Refining a nanobody against ribonuclease P protein component 4

The nanobody covers a helix and neighboring loops on ribonuclease P protein component 4, from TACK group archaea. This surface mixes phenylalanine, methionine and isoleucine side chains with many positively charged arginines and lysines. All structures and binding effects here are computed, and none is an experimental measurement.

Target sequence: MRELARERIDILFNMAVKVYPHNKELARRYVFLAFKIAMRARIRIPRRWRWRYCKKCFSPMIPGVNALVRIKPKGESYIVIHCLDCGNIYRIPLKRRDRGR

Starting nanobody: EVQLQASGGGLVQAGGSLRLSCAASGSDYDIIYMAWYRQSPGKERELVAKSYLRDTDYADSVKGRFTISNDAAKNTVDLQMNSLKPEDTAVYYCNAYVAGFRGGKFYAKDVWGQGTQVTVSS

The predicted pose of the binder on its target:
Amino acid sequence: MRELARERIDILFNMAVKVYPHNKELARRYVFLAFKIAMRARIRIPRRWRWRYCKKCFSPMIPGVNALVRIKPKGESYIVIHCLDCGNIYRIPLKRRDRGR
Amino acid sequence: EVQLQASGGGLVQAGGSLRLSCAASGSDYDIIYMAWYRQSPGKERELVAKSYLRDTDYADSVKGRFTISNDAAKNTVDLQMNSLKPEDTAVYYCNAYVAGFRGGKFYAKDVWGQGTQVTVSS
């Protein structure tokens, strides 16, 4: 069950990325369906897709198209992803800064 | 329409524990995630903890002391608060981010509970 769910999720994300330039709402539906499959199967979104969609608007996040990606090199090392479809911003630690005691 | 009911607040001495519970009911929308926020007088509402699929996220000020857990079968999210401090005193709000499609169009919104007072005496 979980392996089949992961396969279906991969298919839907690939379809979402492919269709996005032609139909943004359909792309969002594919991503949303992938999320529902993960929820029903009680799994996380596979790692290869984890930061490839917006958790707020469910658009696929495609760098250079509808997402700005920047690496913050000074101080704390983060990847910053800005979803241009809804404006939400994601900050992803590159190291174990979130694990401080 | 999704409705949230929060419970479990109250008065407790510093070092004590409380467990907040939030139950979601109603609606054809899917619940995407559930979260707890808190607000002290004169301050902005802040995220305390969020549960998304099997991932959890916590404010730095509560890490190691608070635990969020959900029961998808019951549409509930609980916040176990241990080692409480006076600075944890606030109104605690349950939040759900809900989404779905109607007529082929995507809709999403935040839903809020009415809040429950938590008071930690020194």

Residues are numbered sequentially along each chain, without an antibody numbering scheme. Each mutant is built from and compared with the current lead, initially the starting nanobody. Swaps always refer to nanobody residues.

The first mutant is Y33->S/Y97->H. Y33 in CDR1 hydrogen bonds to target K56, while Y97 in CDR3 rests against that lysine and bonds to its backbone. Predicted binding is about the same, so the lead stays. S33 has no steady contact, but H97 keeps both interactions, suggesting that another polar ring can serve here.

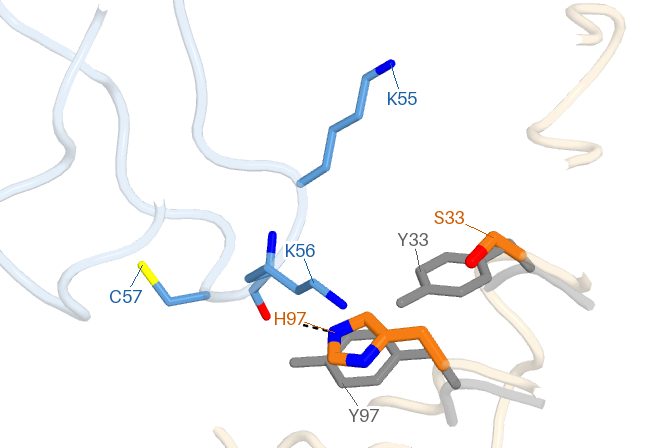
Y97->H and Y33->S near target K55, K56 and C57, with old side chains gray, new ones orange and target residues blue. Each close-up shows one of several predicted models, with close polar atoms joined by dashes; the text goes by what most predictions agree on, which may be fewer bonds.

In L53->P/K105->R, the CDR2 leucine starts out against target F35, A38 and M39, and the CDR3 lysine grazes target E25. The pair is predicted to diminish binding and is dropped. P53 retains only M39, while R105 still grazes E25, so lost hydrophobic contact is a plausible cause.

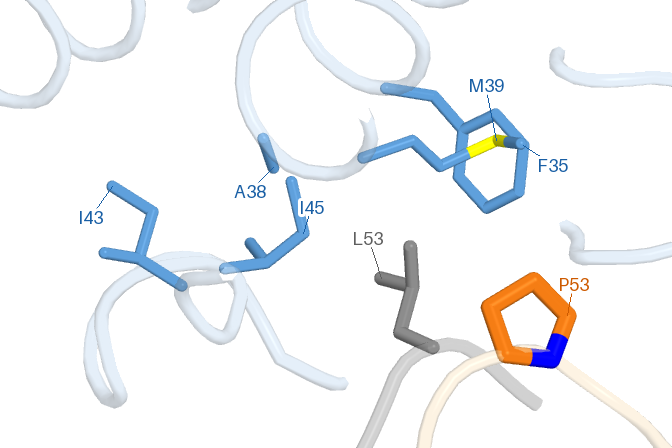
L53->P beside target F35, A38, M39, I43 and I45.

Y97->E/K105->R replaces the tyrosine on target K56 and the lysine near target E25. This mutant is a far poorer predicted binder, with no reliable placement on the target. Glutamate might seem a natural partner for lysine, but losing the ring may cost more than the charge returns.

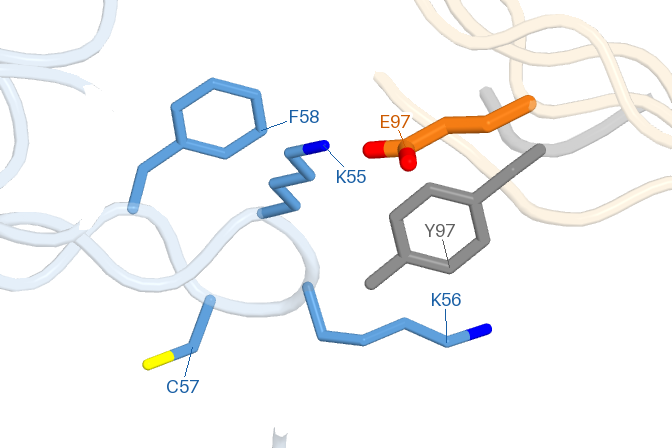
Y97->E laid onto the lead's pose, near target K55, K56, C57 and F58.

A99->K/G104->K changes two small CDR3 residues: A99 touches target F32, and G104 brushes target E25 and R29. The swaps are predicted to diminish binding greatly, and the bound arrangement becomes uncertain. Two long, positive side chains may be hard to fit against an already basic surface.

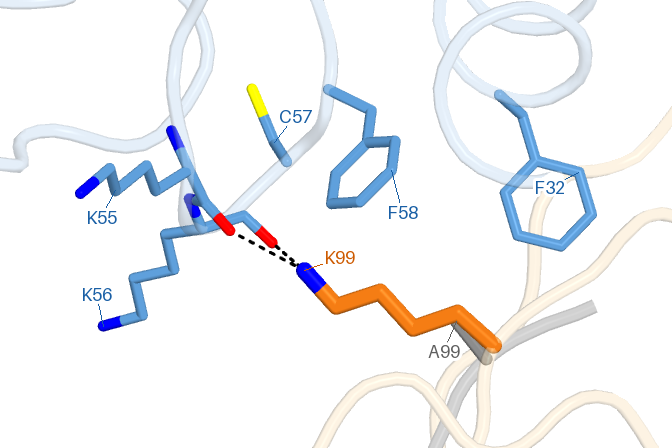
A99->K with target F32, K55, K56, C57 and F58.

F101->R/K105->M alters a CDR3 ring lying against target R28, R29 and F32, along with the lysine near target E25. The result is a much poorer predicted binder that cannot be placed with confidence. An arginine at 101 would plausibly be repelled by the two target arginines, though neither swap is tested alone.

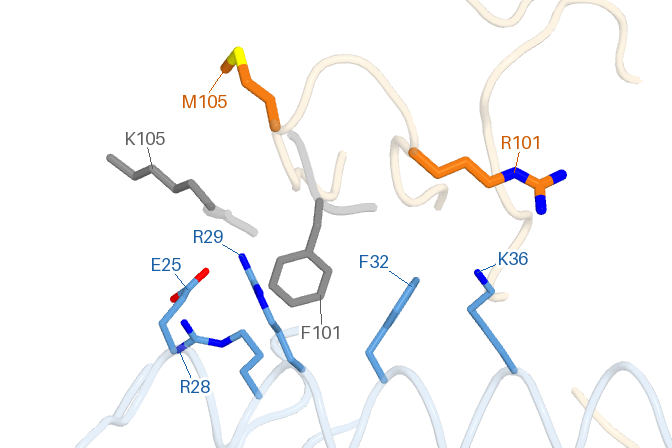
F101->R/K105->M laid onto the lead's pose, near target E25, R28, R29 and F32.

Next is Y52->M/G103->S. Y52 in CDR2 contacts target F35 and K55 and hydrogen bonds to target Y53, while G103 in CDR3 has no lasting contact. The pair is predicted to boost binding and becomes the current lead. M52 keeps F35 and K55 but loses the hydrogen bond, and S103 adds no steady contact, so the interface does not explain the gain.

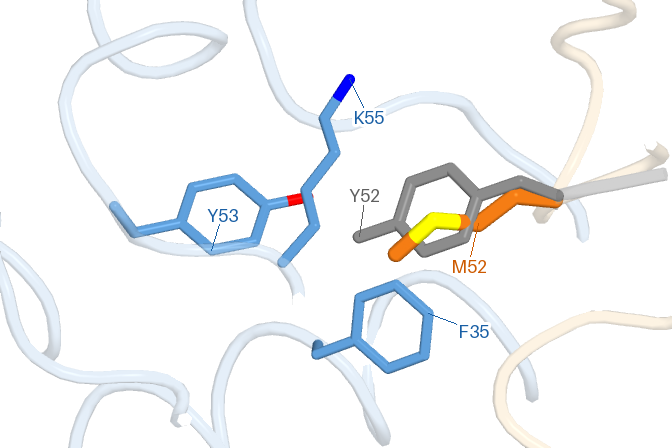
Y52->M beside target F35, Y53 and K55.

L53->F puts an aromatic ring where leucine meets target F35, A38 and M39. It is predicted to diminish binding sharply. F53 touches target M39, R42 and I43 but leaves F35 and A38, and nanobody R54 loses its contact with I43. The ring is probably too bulky for the leucine's niche.

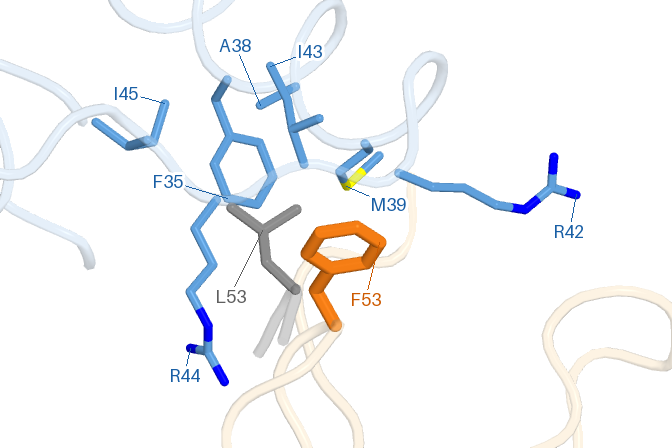
L53->F among target F35, A38, M39, R42 and I43.

L53->I/R54->Q changes the same leucine and its CDR2 neighbor, which lies along target I43 and R44 and makes hydrogen bonds with R42 and R44. This is a far poorer predicted binder. I53 keeps the leucine's partners, Q54 shifts toward target I45 while retaining R44, and nanobody D55 trades its salt bridge from target R44 to K55. The rearranged loop contacts may be less favorable, but either swap could be responsible.

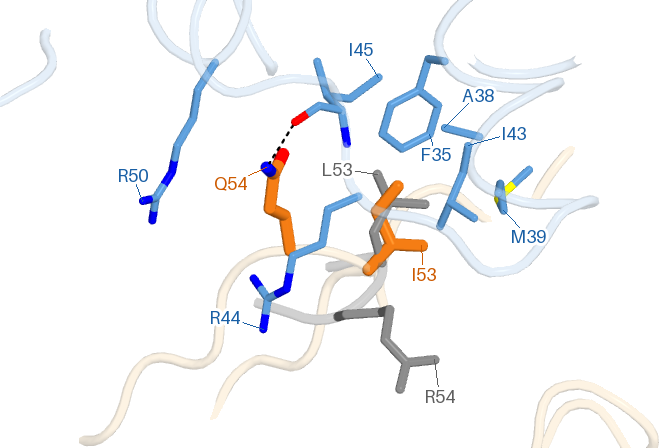
L53->I/R54->Q with target F35, A38, M39, I43, R44 and I45.

L53->R brings a charge to the site formed by target F35, A38 and M39. The swap is predicted to diminish binding greatly. R53 keeps only M39 of these and bonds to the backbone of target I43, while nanobody R54 loses its hold on target I43 and R44. A new hydrogen bond apparently cannot repay those losses.

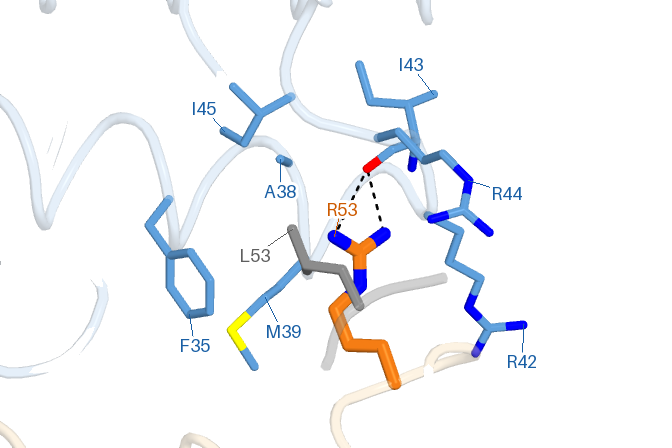
L53->R among target F35, A38, M39, I43 and R44.

Y33->S now comes alone, removing the tyrosine that hydrogen bonds to target K56. The mutant is a better predicted binder and becomes the current lead. S33 makes no steady contact, so the reason is unclear. Its earlier neutral showing came alongside Y97->H and in a different background, either of which could have masked a benefit.

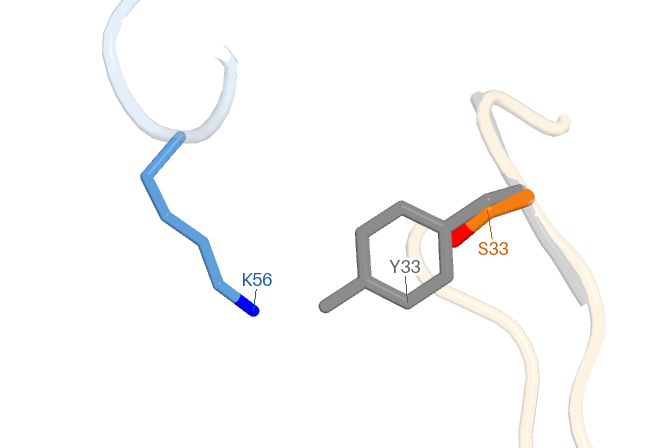
Y33->S near target K56.

M52->Y returns tyrosine to the place where methionine touches target F35 and K55. Predicted binding is essentially unchanged, and the lead keeps M52. The hydrogen bond to target Y53 reappears but seems to add little. This also hints that G103->S contributed to the earlier gain.

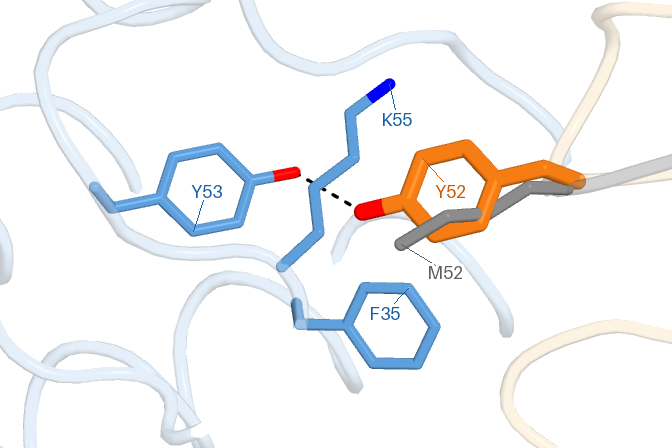
M52->Y beside target F35, Y53 and K55.

In I31->V/D55->E, the CDR1 isoleucine only skims target M39, while the CDR2 aspartate forms salt bridges with target R44 and R50. The mutant is a comparable predicted binder and is not adopted. V31 still skims M39, and E55 stays against R44 while pairing with target R50 and K55. This basic patch seems to offer partners to either acid.

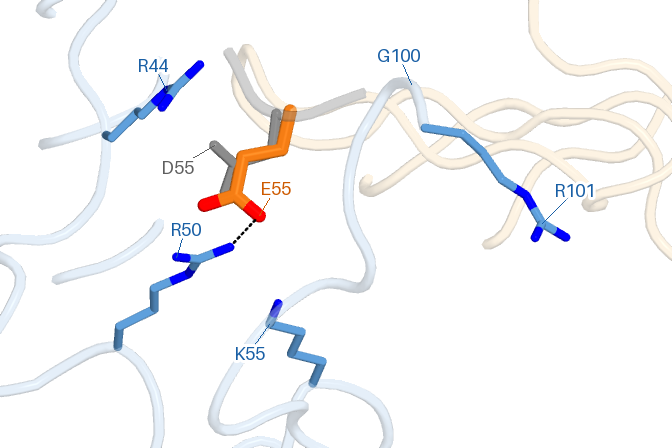
D55->E near target R44, R50 and K55.

L53->K/G104->A replaces the leucine, now touching target I45 as well as F35, A38 and M39, and a glycine at the edge of target E25. It is a much poorer predicted binder. K53 loses A38 and I45 and bonds to the target I43 backbone, nanobody R54 sheds several contacts, and A104 stays peripheral. The resemblance to L53->R points to the lysine as the likely cause.

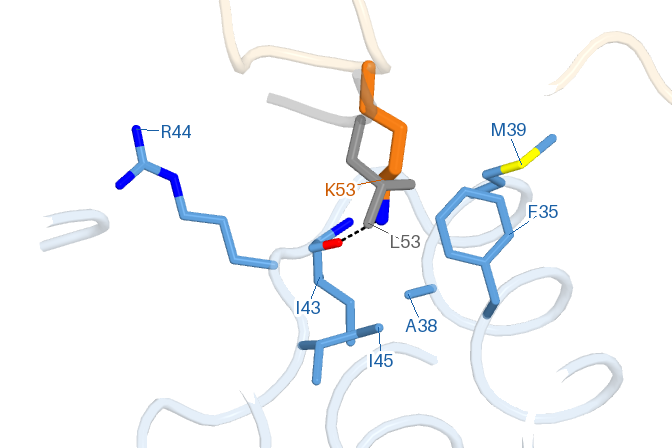
L53->K among target F35, A38, M39, I43, R44 and I45.

M52->Y/A99->G changes the methionine on target F35 and K55 and the alanine on target F32. Together they are predicted to boost binding, and both pass into the current lead. Y52 bonds to target Y53 again, and G99 hardly reaches F32. Nanobody K105 settles against target E25, while nanobody F106 leaves target R28. Because M52->Y alone is neutral, glycine probably supplies the gain, perhaps by letting CDR3 adjust its shape.

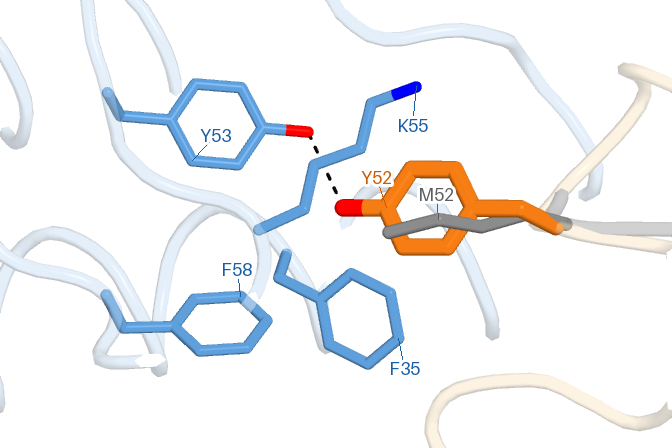
M52->Y with target F35, Y53, K55 and F58.

D30->E/G99->F lengthens a CDR1 aspartate that touches target F32 and forms a salt bridge with target K36, and enlarges the glycine near F32. The swaps are predicted to diminish binding severely, leaving no dependable model of the complex. As with A99->K, crowding at 99 is a reasonable guess, although both mutants carry a second swap.

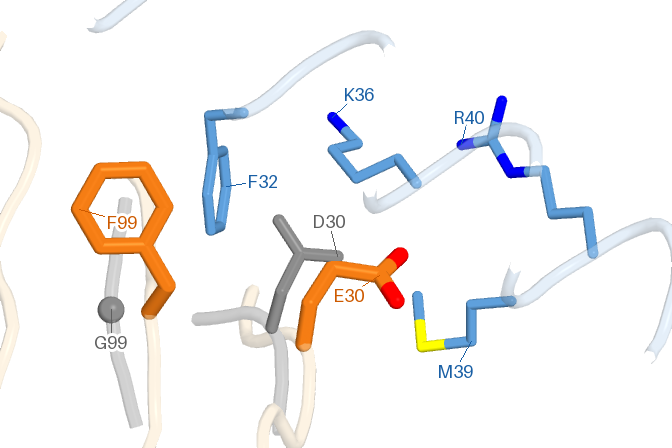
D30->E/G99->F laid onto the lead's pose, near target F32, K36, M39 and R40.

G99->A/F106->L restores alanine near target F32 and replaces a CDR3 phenylalanine that contacts target F32, C57 and F58 while its backbone bonds to target E25. This is a far poorer predicted binder. A99 regains F32 and L106 keeps the nonpolar partners, but the bond to E25 disappears, as does nanobody K105's contact there. Undoing the glycine probably accounts for some of the loss, and the ring may also help position the loop.

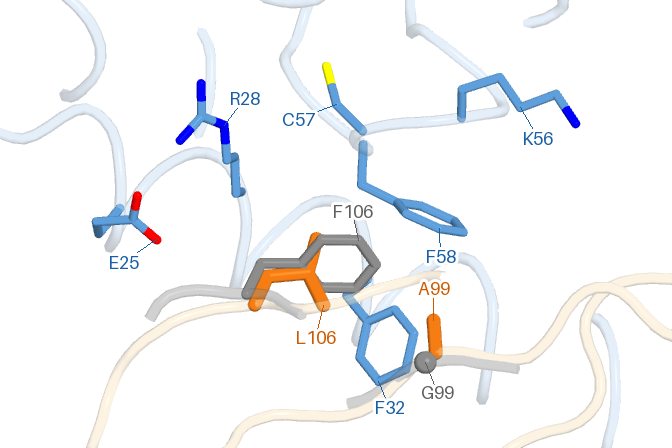
F106->L and G99->A with target E25, R28, F32, C57 and F58.

In I31->F/R54->D, the isoleucine lightly brushes target F35 and M39, and the arginine runs along target R42, I43 and R44. The pair is predicted to diminish binding. F31 remains marginal, and D54 makes only glancing contact, without the backbone hydrogen bond to R44. Although an acid looks suited to these arginines, reach may matter more than charge here.

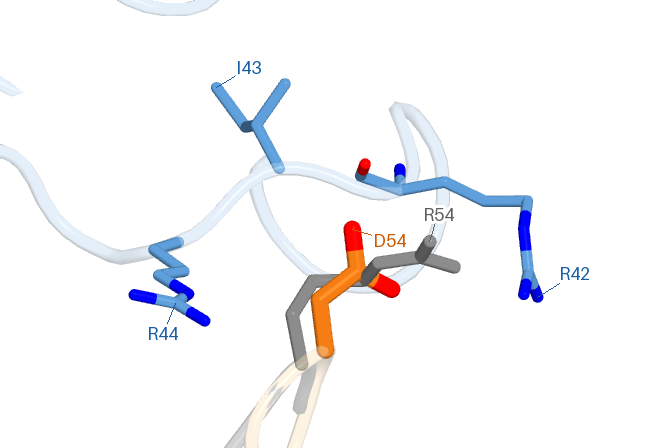
R54->D beside target R42, I43 and R44.

G104->E/A108->L alters two CDR3 residues with only faint contacts, the glycine to target E25 and R29 and the alanine to target K56. The mutant is a much poorer predicted binder. E104 finds no steady partner, and L108 reaches target C57 and F58. Nanobody F106 gives up C57 for target R28, while nanobody F101 loses R28 and K105 loses target E25. The leucine may be displacing its neighbors.

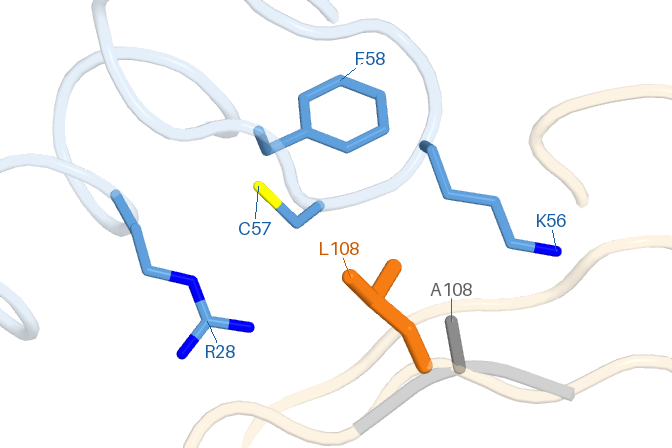
A108->L near target R28, K56, C57 and F58.

Y52->T/F101->L replaces two rings, one meeting target F35, Y53 and K55 and the other target R28, R29 and F32. The swaps are predicted to diminish binding greatly. T52 retains only F35, L101 loses R28, and nanobody K105 and F106 lose their contacts with target E25. The smaller side chains probably cover too little surface, though their effects cannot be separated.

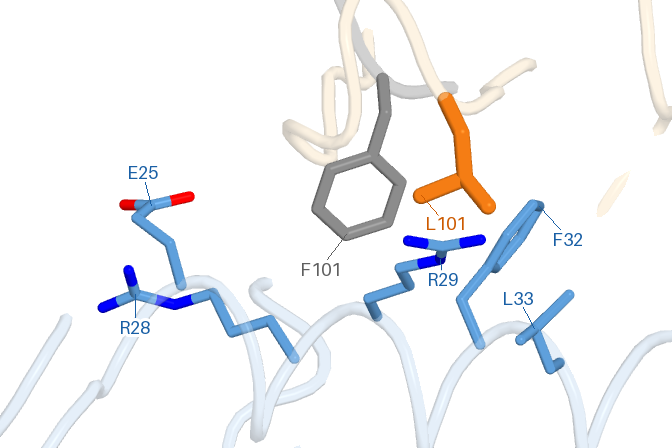
F101->L with target E25, R28, R29, F32 and L33.

The best design overall is the lead carrying Y33->S/A99->G/G103->S, with position 52 back at its original tyrosine. It is a far better predicted binder than the starting nanobody, and its interface is modelled with confidence.

Final nanobody: EVQLQASGGGLVQAGGSLRLSCAASGSDYDIISMAWYRQSPGKERELVAKSYLRDTDYADSVKGRFTISNDAAKNTVDLQMNSLKPEDTAVYYCNAYVGGFRSGKFYAKDVWGQGTQVTVSS

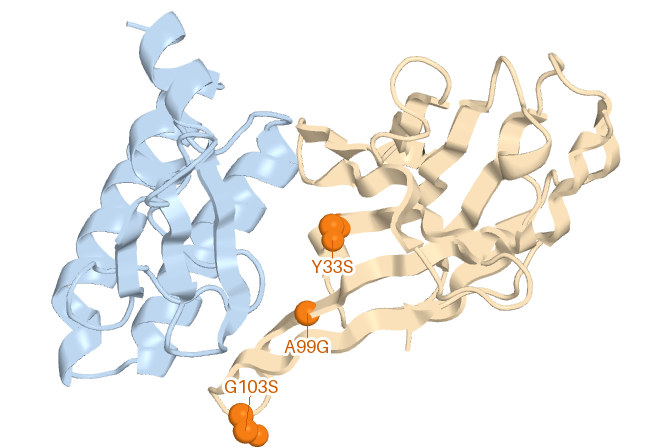
The whole final complex, with the target pale blue, the nanobody pale orange and side chains that differ from the start as orange spheres.

Against this target, the predictions favor close hydrophobic contact around target F32, F35 and F58, supplied by nanobody I32, Y52, L53, F101 and F106. Position 53 shows the clearest preference, for leucine: phenylalanine and arginine each fare much worse alone, and mutants containing proline, isoleucine or lysine also lose ground. Position 52 accepts tyrosine or methionine. Paired swaps suggest keeping phenylalanine at 101 and 106 and a hydrogen-bonding ring at 97, against target K56.

Around that core, the favored design pairs D30 with target K36 and an acid at 55 with the basic patch around target R44. It keeps the long R54 along the target loop from R42 to R44 despite the like charges, and rests K105 and the F106 backbone against target E25.

The predicted gains come with small residues that have little or no target contact: serine at 33, glycine at 99 and, less certainly, serine at 103. The predictions argue against bulk at 99 or 108, charged side chains at 53, 97, 101 or 104, and shortening R54, with the caution that most of these lessons rest on paired swaps.